# An antibody Fv against a sensory rhodopsin transducer

Let's begin with a tyrosine. It sits on a strand of our target, the sensory rhodopsin transducer from Caldicellulosiruptor, and both chains of our antibody Fv lean against it. Around it lie charged side chains and small hydrophobic patches.

Here is the target: MKHLGKKVWVIPDGYIPSEGSMSIPGHECLCIVNTGDSDAKVKLTVFFEDREPVESDYFIVKARRTIHTWLNKPELIGGLIIPKEVPYSLVVESDKEIVVQMSRLDTRLGNMALLSVIGFPIE

And here is our starting design: VH: QVQLVQSGAEVKKPGASVKVSCKAFGYSNTNNRIHWVRQAPGQGLEWVGWISYYYDYTNYAQKFQGRVTMTRDTSISTAYMELSRLRSDDTAVYYCARKQFPGNIKDLKLYWGQGTMVTVSS VL: DIQMTQSPSSVSASVGDRVTIACRASQSVTLLVNWYQQRPGKAPQLLIYAADDLVSGVPSRFSGSGSGTDFTLTINSLQPEDFATYYCQQSYNLLRTFGGGTKLEIK

Predicted starting complex, target first:
């Protein structure tokens, strides 16, 4: 029963694009894997350039499962509302070790621009 | 230390509206939502809704949809709940509440206003 | 809406007793249930969040357990200050709902 990863992760470059006009709407996806046998309780904190940070309530990544959660869906991220088209940084905290990645798909300009970044592990 | 102070008691007639305020003091790194909860005399707790403090985004219990409006004025750290077309069964104490994580993920605090009694009678 | 059903609606107990209060959700809420204590004439106070996390300063005789649809609050060795009404509440979706409450009375 081993939780791989770390409990605190930082992703400094967050940006939720507007949907765009393509069949796959633009989004930012938070990816978390919980390799252990206990549910992970997870909280997000978002930092902005020009306003105070905001925190989510808890959400759950179930034991031996992964999530791929779009960050524009408050019901899936502890009620946290992140504005579209505003730069932010993300801190992910968990009571169990997890592994965190973020991906962005931007479809606003008629092309698909995709990035994926592994989170920076802290502790 | 977070403190929530609500406006005073109100007596209203059926069909009127009431607007309750909730002012925050000592605010710092907290959850950005204000919840409203009511309790009729001798009854249980009933969630009314919440408002995002920074992004005028609201979520209301279905029972209150169309009759409740939550707003806020961030310049004076105050949230408001307005309930329209009052009925006698809207008589209750109305509470505001805010969550804070002052430490790590395991340190959740919940702060309540003192409550505002709203009495609806003919 | 997710319904939260509490049982029992009331219980009489003596100081030193162990009491268990149940809460059942109409659908899975994972671990996202809170427990509140309310004394007469006071605002509710959060005791437990995320099923089993005690709020700092809450006595260790309080504990929570459960996941999915079935949750319990347990009070070991009741003290005089524990006679109050207890509510569960789901925080799984944006539309929060409370259980109906359990009144704990001194016998």
């Amino acid at each position: 029963m081993k939780h791989l990863g770390k409990k605190v992760w930082v992703i400094p470059d967050g940006y939720i694009p507007s949907e765009g006009s393509m069949s796959i709407p633009g989004h930012e996806c938070l990816c978390i894997v919980n390799t252990g046998d206990s549910d992970a309780k997870v909280k997000l904190t978002v930092f902005f350039e020009d306003r105070e940070p905001v925190e989510s309530d808890y959400f759950i990544v179930k034991a031996r499962r992964t999530i791929h959660t779009w960050l524009n869906k408050p019901e899936l991220i502890g009620g946290l509302i992140i504005p579209k088209e505003v730069p932010y940084s993300l801190v992910v905290e968990s009571d169990k070790e997890i592994v965190v990645q973020m991906s962005r798909l931007d479809t606003r300009l008629g092309n698909m621009a995709l990035l994926s970044v592994i989170g920076f592990p802290i502790e | 230390q977070v403190q929530l102070v609500q406006s005073g008691a109100e007596v209203k007639k059926p069909g009127a509206s009431v607007k309750v305020s909730c002012k925050a003091f000592g605010y710092s790194n907290t959850n950005n939502r204000i919840h409203w909860v009511r309790q009729a005399p001798g009854q249980g707790l009933e969630w009314v809704g919440w408002i995002s403090y920074y992004y005028d985004y609201t979520n209301y219990a279905q029972k209150f949809q169309g009759r409740v409006t939550m707003t806020r004025d961030t310049s004076i750290s105050t949230a408001y709940m307005e309930l329209s077309r009052l009925r006698s069964d809207d008589t209750a104490v109305y509470y505001c509440a805010r969550k804070q994580f002052p430490g790590n993920i395991k340190d959740l605090k919940l702060y309540w206003g003192q409550g505002t009694m709203v009495t609806v009678s003919s | 809406d997710i319904q939260m059903t509490q049982s029992p609606s009331s219980v009489s107990a003596s100081v030193g007793d162990r009491v268990t209060i149940a809460c059942r959700a109409s659908q899975s809420v994972t671990l996202l249930v809170n427990w509140y204590q309310q004394r007469p004439g006071k605002a509710p106070q959060l005791l437990i969040y995320a099923a089993d996390d005690l709020v700092s300063g809450v006595p260790s005789r309080f504990s929570g357990s459960g996941s999915g649809t079935d949750f319990t609050l347990t009070i070991n060795s009741l003290q005089p200050e524990d006679f109050a009404t207890y509510y569960c509440q789901q925080s799984y979706n944006l539309l929060r709902t409370f259980g109906g409450g359990t009144k704990l009375e001194i016998k």

Nothing here comes from experiment: every structure and binding effect is a computed prediction. Numbering runs sequentially along each chain, without an antibody scheme, and our tyrosine is target Tyr58. Each candidate is made from, and compared with, the best so far, which I call the working design.

## The heavy-chain loops along target Pro53 to Tyr58

We start in CDR-H1 with heavy-chain p.Asn29Gly, where the asparagine only grazes target Pro53 and Glu55. With this mutation, the binder is expected to bind far less tightly, and no reliable bound structure emerges. Such faint contacts hardly explain that, though glycine's flexibility may unsettle the loop.

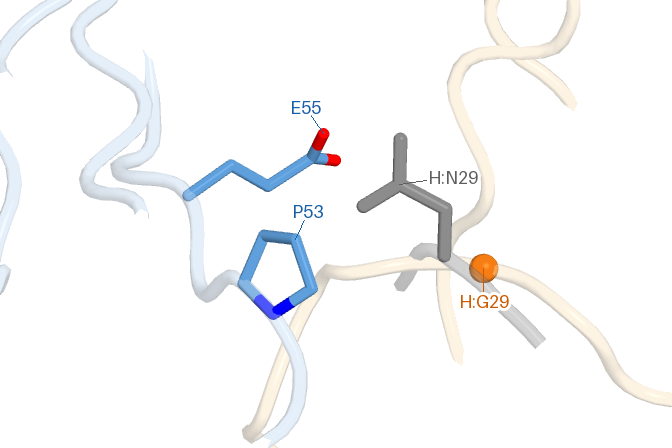
Heavy-chain p.Asn29Gly, with the old side chain in gray, the new residue in orange, and target Pro53 and Glu55 in blue. In every panel, a dashed line is a polar contact in that particular model; the text follows the consensus of the predictions, so the two can differ.

Now take heavy-chain p.Asn32Pro/p.Phe101Leu. The asparagine rests on target Val54, while the CDR-H3 phenylalanine lies against target Lys43, Glu55 and Tyr58, its backbone hydrogen-bonding to that glutamate. Predicted binding after this pair: sharply reduced. The Fv cannot be placed with confidence. Leucine may cover that surface less well than a flat ring, but we cannot separate the two mutations.

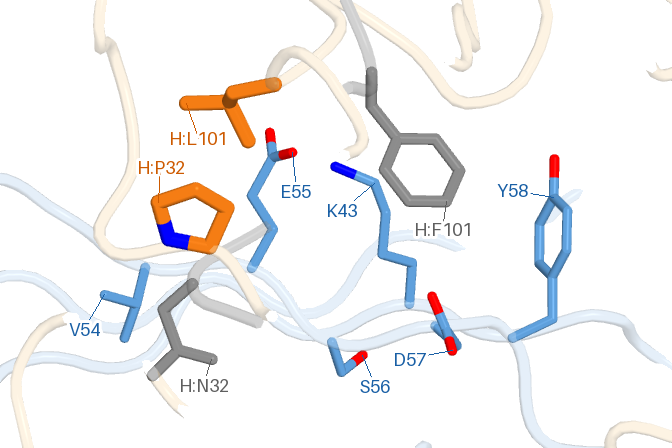
Heavy-chain p.Asn32Pro/p.Phe101Leu, overlaid on the earlier design's pose, near target Lys43, Val54, Glu55 and Tyr58.

What about heavy-chain p.Arg33Gln? This CDR-H1 arginine forms a salt bridge with target Asp57, hydrogen-bonds to the backbone of target Gly78 and touches target Gly79. The computed verdict: an improved binder, which becomes the working design. Glutamine merely brushes the same residues, so contacts don't explain the gain. Perhaps it eases a crowding of positive charge, since heavy-chain Lys99 and light-chain Arg96 also pair with that aspartate.

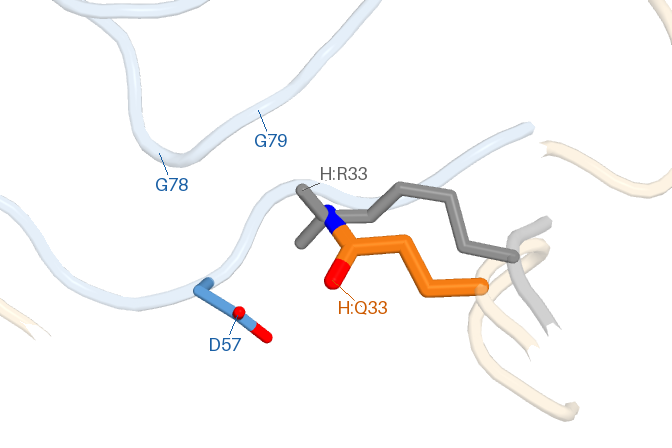
Heavy-chain p.Arg33Gln beside target Asp57, Gly78 and Gly79.

Our next candidate combines heavy-chain p.Asn31Thr/p.Lys99Tyr with light-chain p.Ala50Asp. The asparagine and lysine engage target Asp57, by hydrogen bond and salt bridge respectively. The CDR-L2 alanine nestles against target Lys41 and Tyr58, its backbone hydrogen-bonding to the former. With these mutations, we expect much looser binding. There is no trustworthy pose to inspect. A lost salt bridge or crowding at the alanine's site could each contribute.

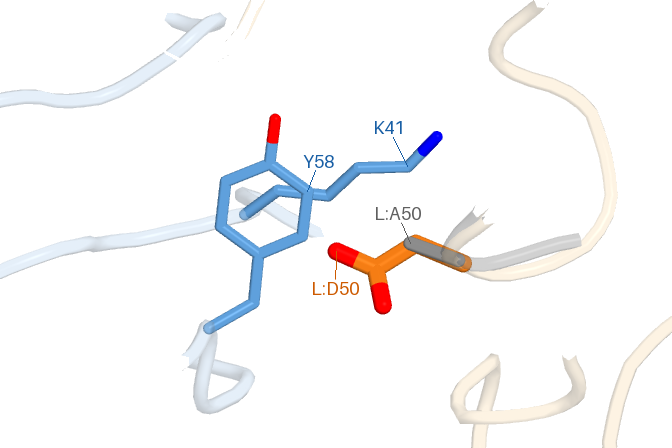
Light-chain p.Ala50Asp, overlaid on the earlier design's pose, with target Lys41 and Tyr58.

## Around target Ile81 and the nearby helix

Consider heavy-chain p.Ser52Asp/p.Asn104Ser. The CDR-H2 serine just reaches target Ile81, and the CDR-H3 asparagine has no lasting target contact. Modelled binding after this pair: improved, so both join the working design. The aspartate settles against target Ile81, while the new serine stays clear of the target. Heavy-chain Gln33 gains a hydrogen bond to target Asp57, and heavy-chain Tyr54 leaves target Val54. The loops may be seating differently, though neither mutation can claim that alone.

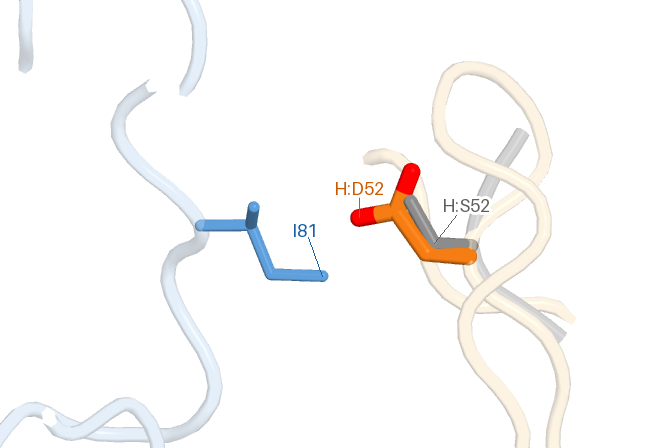
Heavy-chain p.Ser52Asp next to target Ile81.

Next we pair heavy-chain p.Asn31Arg with light-chain p.Leu94His. The asparagine now hydrogen-bonds to the backbone of target Glu55, and the CDR-L3 leucine leans on target Glu75 in the helix. The predicted verdict: a severely impaired binder, with no dependable pose. Arginine may be too long for the asparagine's place, but the histidine could equally be responsible.

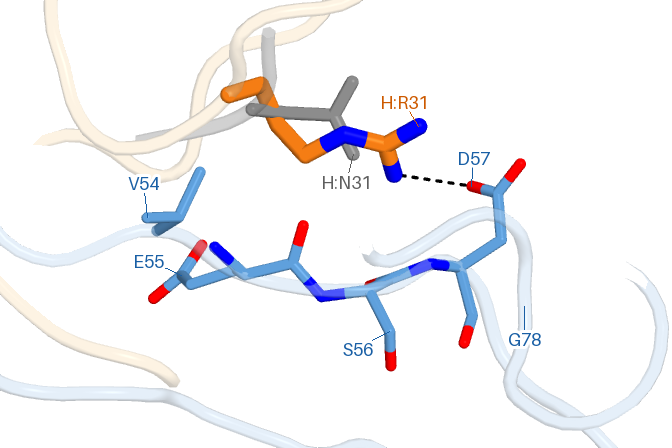
Heavy-chain p.Asn31Arg among target Val54, Glu55, Ser56, Asp57 and Gly78.

## The strands around target Tyr58

Here is heavy-chain p.Gln100Tyr/p.Ile105Met with light-chain p.Thr30Asp. In CDR-H3, the glutamine makes no persistent contact, while the isoleucine sits among target Val42, Lys43, Tyr58, Glu93 and Ser94, with a backbone hydrogen bond to target Tyr58. The CDR-L1 threonine touches target Ile60.

This candidate is expected to bind about as tightly, so the working design stands. The new tyrosine finds no steady partner, and methionine keeps only its packing against target Lys43, Tyr58 and Glu93. Aspartate retains target Ile60 and adds a salt bridge to target Lys62. Gains and losses may cancel.

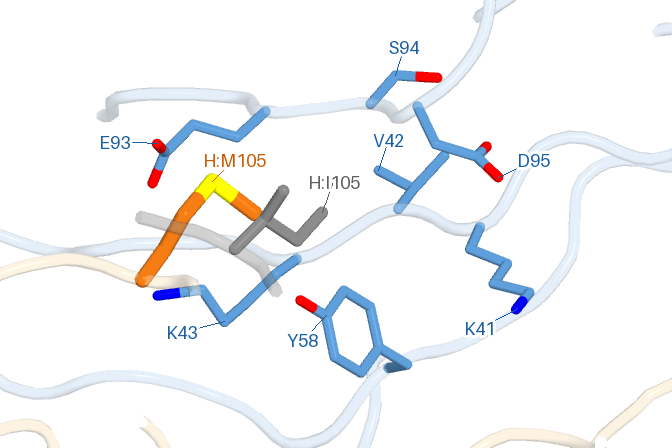
Heavy-chain p.Ile105Met among target Val42, Lys43, Tyr58, Glu93 and Ser94.

## CDR-H2, CDR-L3 and their neighbours

Turn to heavy-chain p.Tyr55Val. The tyrosine covers target Ile81 and Pro83 and hydrogen-bonds to target Arg51. Predicted binding after the mutation: essentially unchanged, and we keep tyrosine. Valine touches only target Ile81, which suggests that the ring's other contacts are dispensable.

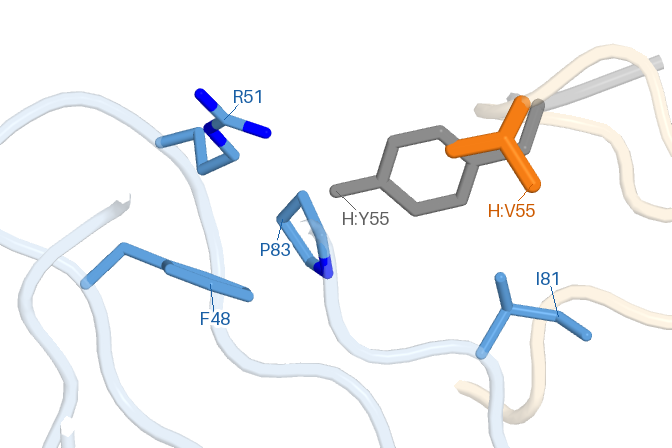
Heavy-chain p.Tyr55Val with target Phe48, Arg51, Ile81 and Pro83.

Light-chain p.Leu94Lys replaces the leucine lying against target Glu75. The computed verdict: an impaired binder. Lysine scarcely meets the glutamate and forms no salt bridge. Among other shifts, heavy-chain Gln33 loses its hydrogen bond to target Asp57, and heavy-chain Phe101 slips off target Tyr58. Leucine's packing seems worth more here than an opposite charge nearby.

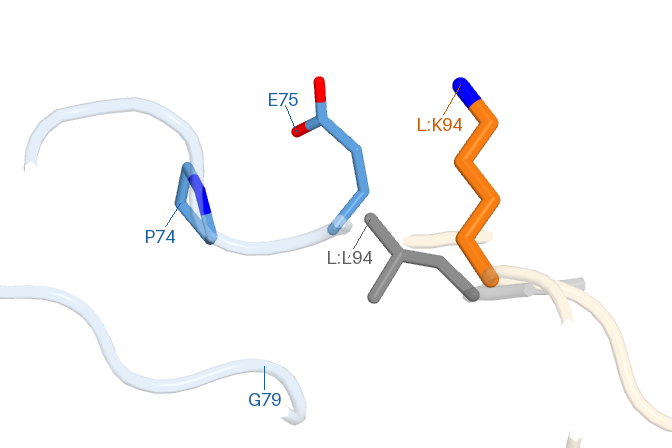
Light-chain p.Leu94Lys near target Pro74, Glu75 and Gly79.

Now try heavy-chain p.Asn32Pro/p.Tyr55Val with light-chain p.Arg96Glu. The asparagine contacts target Val54, the tyrosine meets target Arg51, Ile81 and Pro83, and the CDR-L3 arginine makes a salt bridge to target Asp57. With all three, the binder is expected to hold roughly as tightly, and none is carried forward.

Proline skims target Glu55, valine keeps target Ile81, and glutamate puts a like charge beside target Asp57. Heavy-chain Asn31 and Gln33 lose hydrogen bonds. Fresh packing elsewhere, against target Val54, Glu55 and Pro74, may compensate.

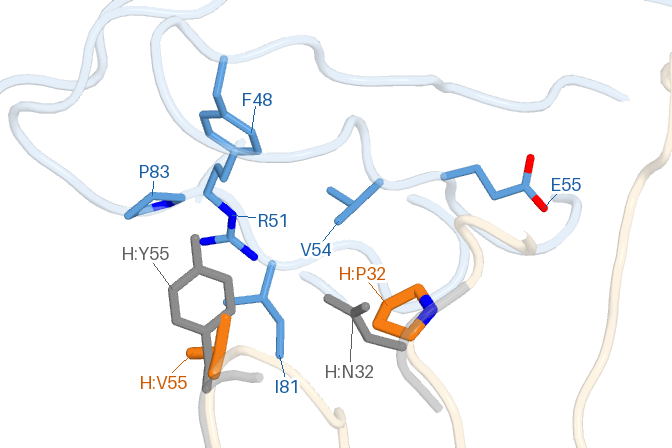
Heavy-chain p.Asn32Pro/p.Tyr55Val with target Arg51, Val54, Glu55, Ile81 and Pro83.

Heavy-chain p.Trp50Thr changes a CDR-H2 tryptophan resting on target Gly79. Modelled binding after this mutation: greatly reduced. Threonine makes no stable target contact, and the hydrogen bond from heavy-chain Gln33 to target Asp57 disappears. Glycine has no side chain to offer, so it probably takes a large ring to fill the gap.

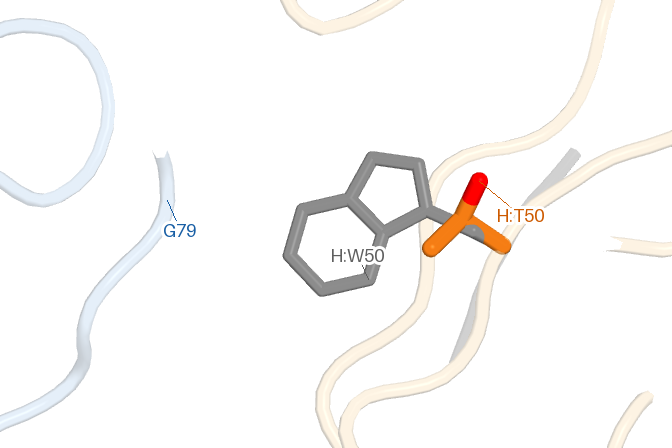
Heavy-chain p.Trp50Thr opposite target Gly79.

## Across both chains, from target Val54 to Lys41

Our next combination is heavy-chain p.Asn32Pro/p.Ile105Met with light-chain p.Thr30Asp. Recall that the asparagine touches target Val54, the isoleucine fills the site beside target Tyr58, and the threonine meets target Ile60. The predicted verdict: an improved binder, and all three enter the working design.

Proline holds on to target Val54. Methionine keeps the isoleucine's contacts, adding target Lys41 and a backbone hydrogen bond to target Glu93. Aspartate stays on target Ile60 and pairs with target Lys62, despite the like charge of target Asp39 nearby. The same methionine and aspartate bring no predicted gain alongside heavy-chain p.Gln100Tyr, so context seems to matter. Proline may steady CDR-H1, or that tyrosine may carry a cost.

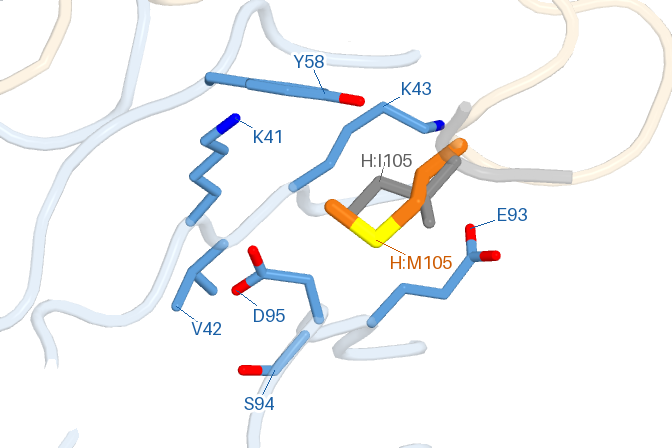
Heavy-chain p.Ile105Met with target Lys41, Val42, Lys43, Tyr58, Glu93 and Ser94.

Take heavy-chain p.Tyr57Leu with light-chain p.Asp52Gln. The CDR-H2 tyrosine spans target Pro74 and Ile81, and the CDR-L2 aspartate forms a salt bridge with target Lys41. With this pair, we expect far weaker binding. Leucine reaches only target Ile81, glutamine has no regular partner, and other packing against target Gly79, Val42 and Lys41 is lost. The missing ring, the missing charge or both may be responsible.

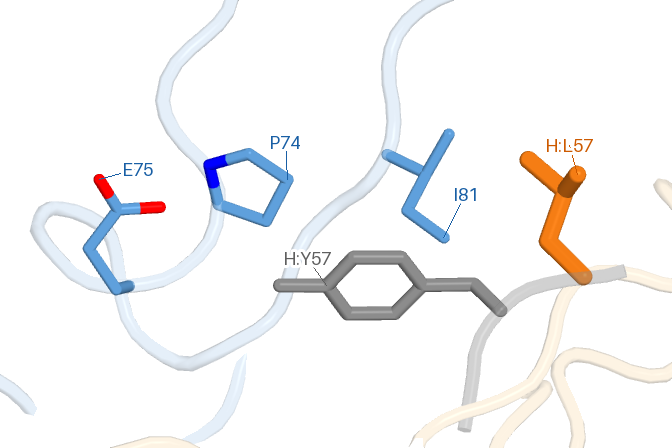
Heavy-chain p.Tyr57Leu beside target Pro74, Glu75 and Ile81.

Now consider heavy-chain p.Tyr54Ala/p.Tyr57His/p.Phe101Tyr. The first ring touches target Val54, the second target Pro74 and Ile81, and the third target Lys43, Glu55 and Tyr58. Predicted binding after these mutations: reduced. Alanine falls out of contact and histidine retains only target Ile81. The new tyrosine preserves the phenylalanine's contacts and adds a hydrogen bond to target Asp57. The lost packing plausibly outweighs that bond.

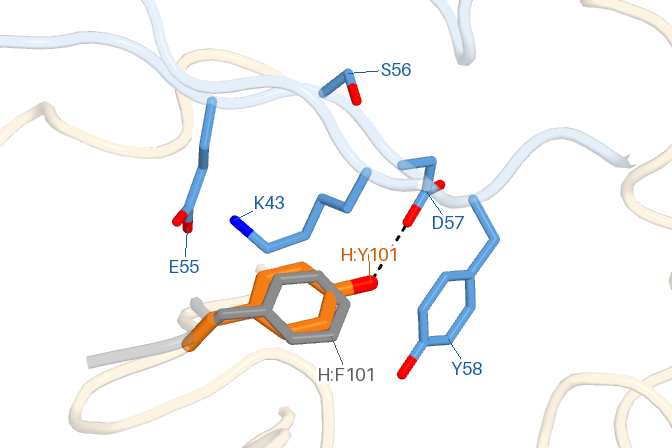
Heavy-chain p.Phe101Tyr among target Lys43, Glu55, Ser56, Asp57 and Tyr58.

## The interface as a whole

The best design carries heavy-chain p.Asn32Pro/p.Arg33Gln/p.Ser52Asp/p.Asn104Ser/p.Ile105Met and light-chain p.Thr30Asp. It is predicted to bind far better than the starting design, through a confidently modelled interface.

Here is its sequence: VH: QVQLVQSGAEVKKPGASVKVSCKAFGYSNTNPQIHWVRQAPGQGLEWVGWIDYYYDYTNYAQKFQGRVTMTRDTSISTAYMELSRLRSDDTAVYYCARKQFPGSMKDLKLYWGQGTMVTVSS VL: DIQMTQSPSSVSASVGDRVTIACRASQSVDLLVNWYQQRPGKAPQLLIYAADDLVSGVPSRFSGSGSGTDFTLTINSLQPEDFATYYCQQSYNLLRTFGGGTKLEIK

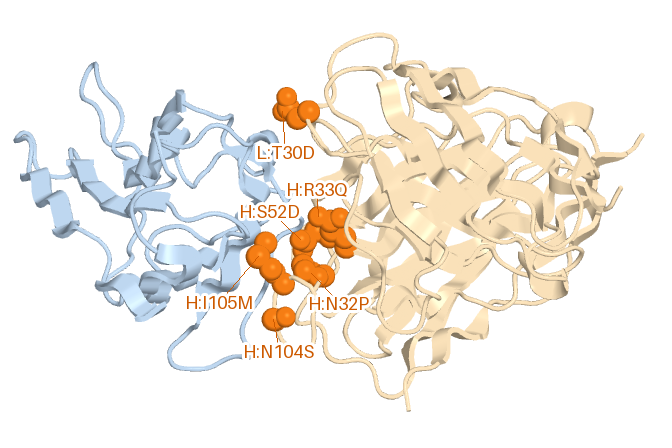
The whole final complex, with the target in pale blue, the binder in pale orange and side chains that differ from the start as orange spheres.

So what does this target want? The predictions favor hydrophobic cover around target Tyr58, supplied by heavy-chain Phe101 and Met105 and light-chain Tyr49 and Ala50. They favor large rings at heavy-chain Trp50 and Tyr57, over target Gly79, Pro74 and Ile81, while heavy-chain position 55 accepts valine. The preferred design sets light-chain Asp52 and Asp53 against target Lys41, and light-chain Asp30 against target Lys62. Heavy-chain Lys99 pairs with target Asp57, yet glutamine is favored over arginine at heavy-chain position 33, so more salt bridges need not help.

The predictions argue against glycine at heavy-chain position 29, threonine in place of heavy-chain Trp50, and lysine in place of light-chain Leu94, each tested alone. Most other preferences rest on combined mutations or modelled contacts, so hold them more loosely.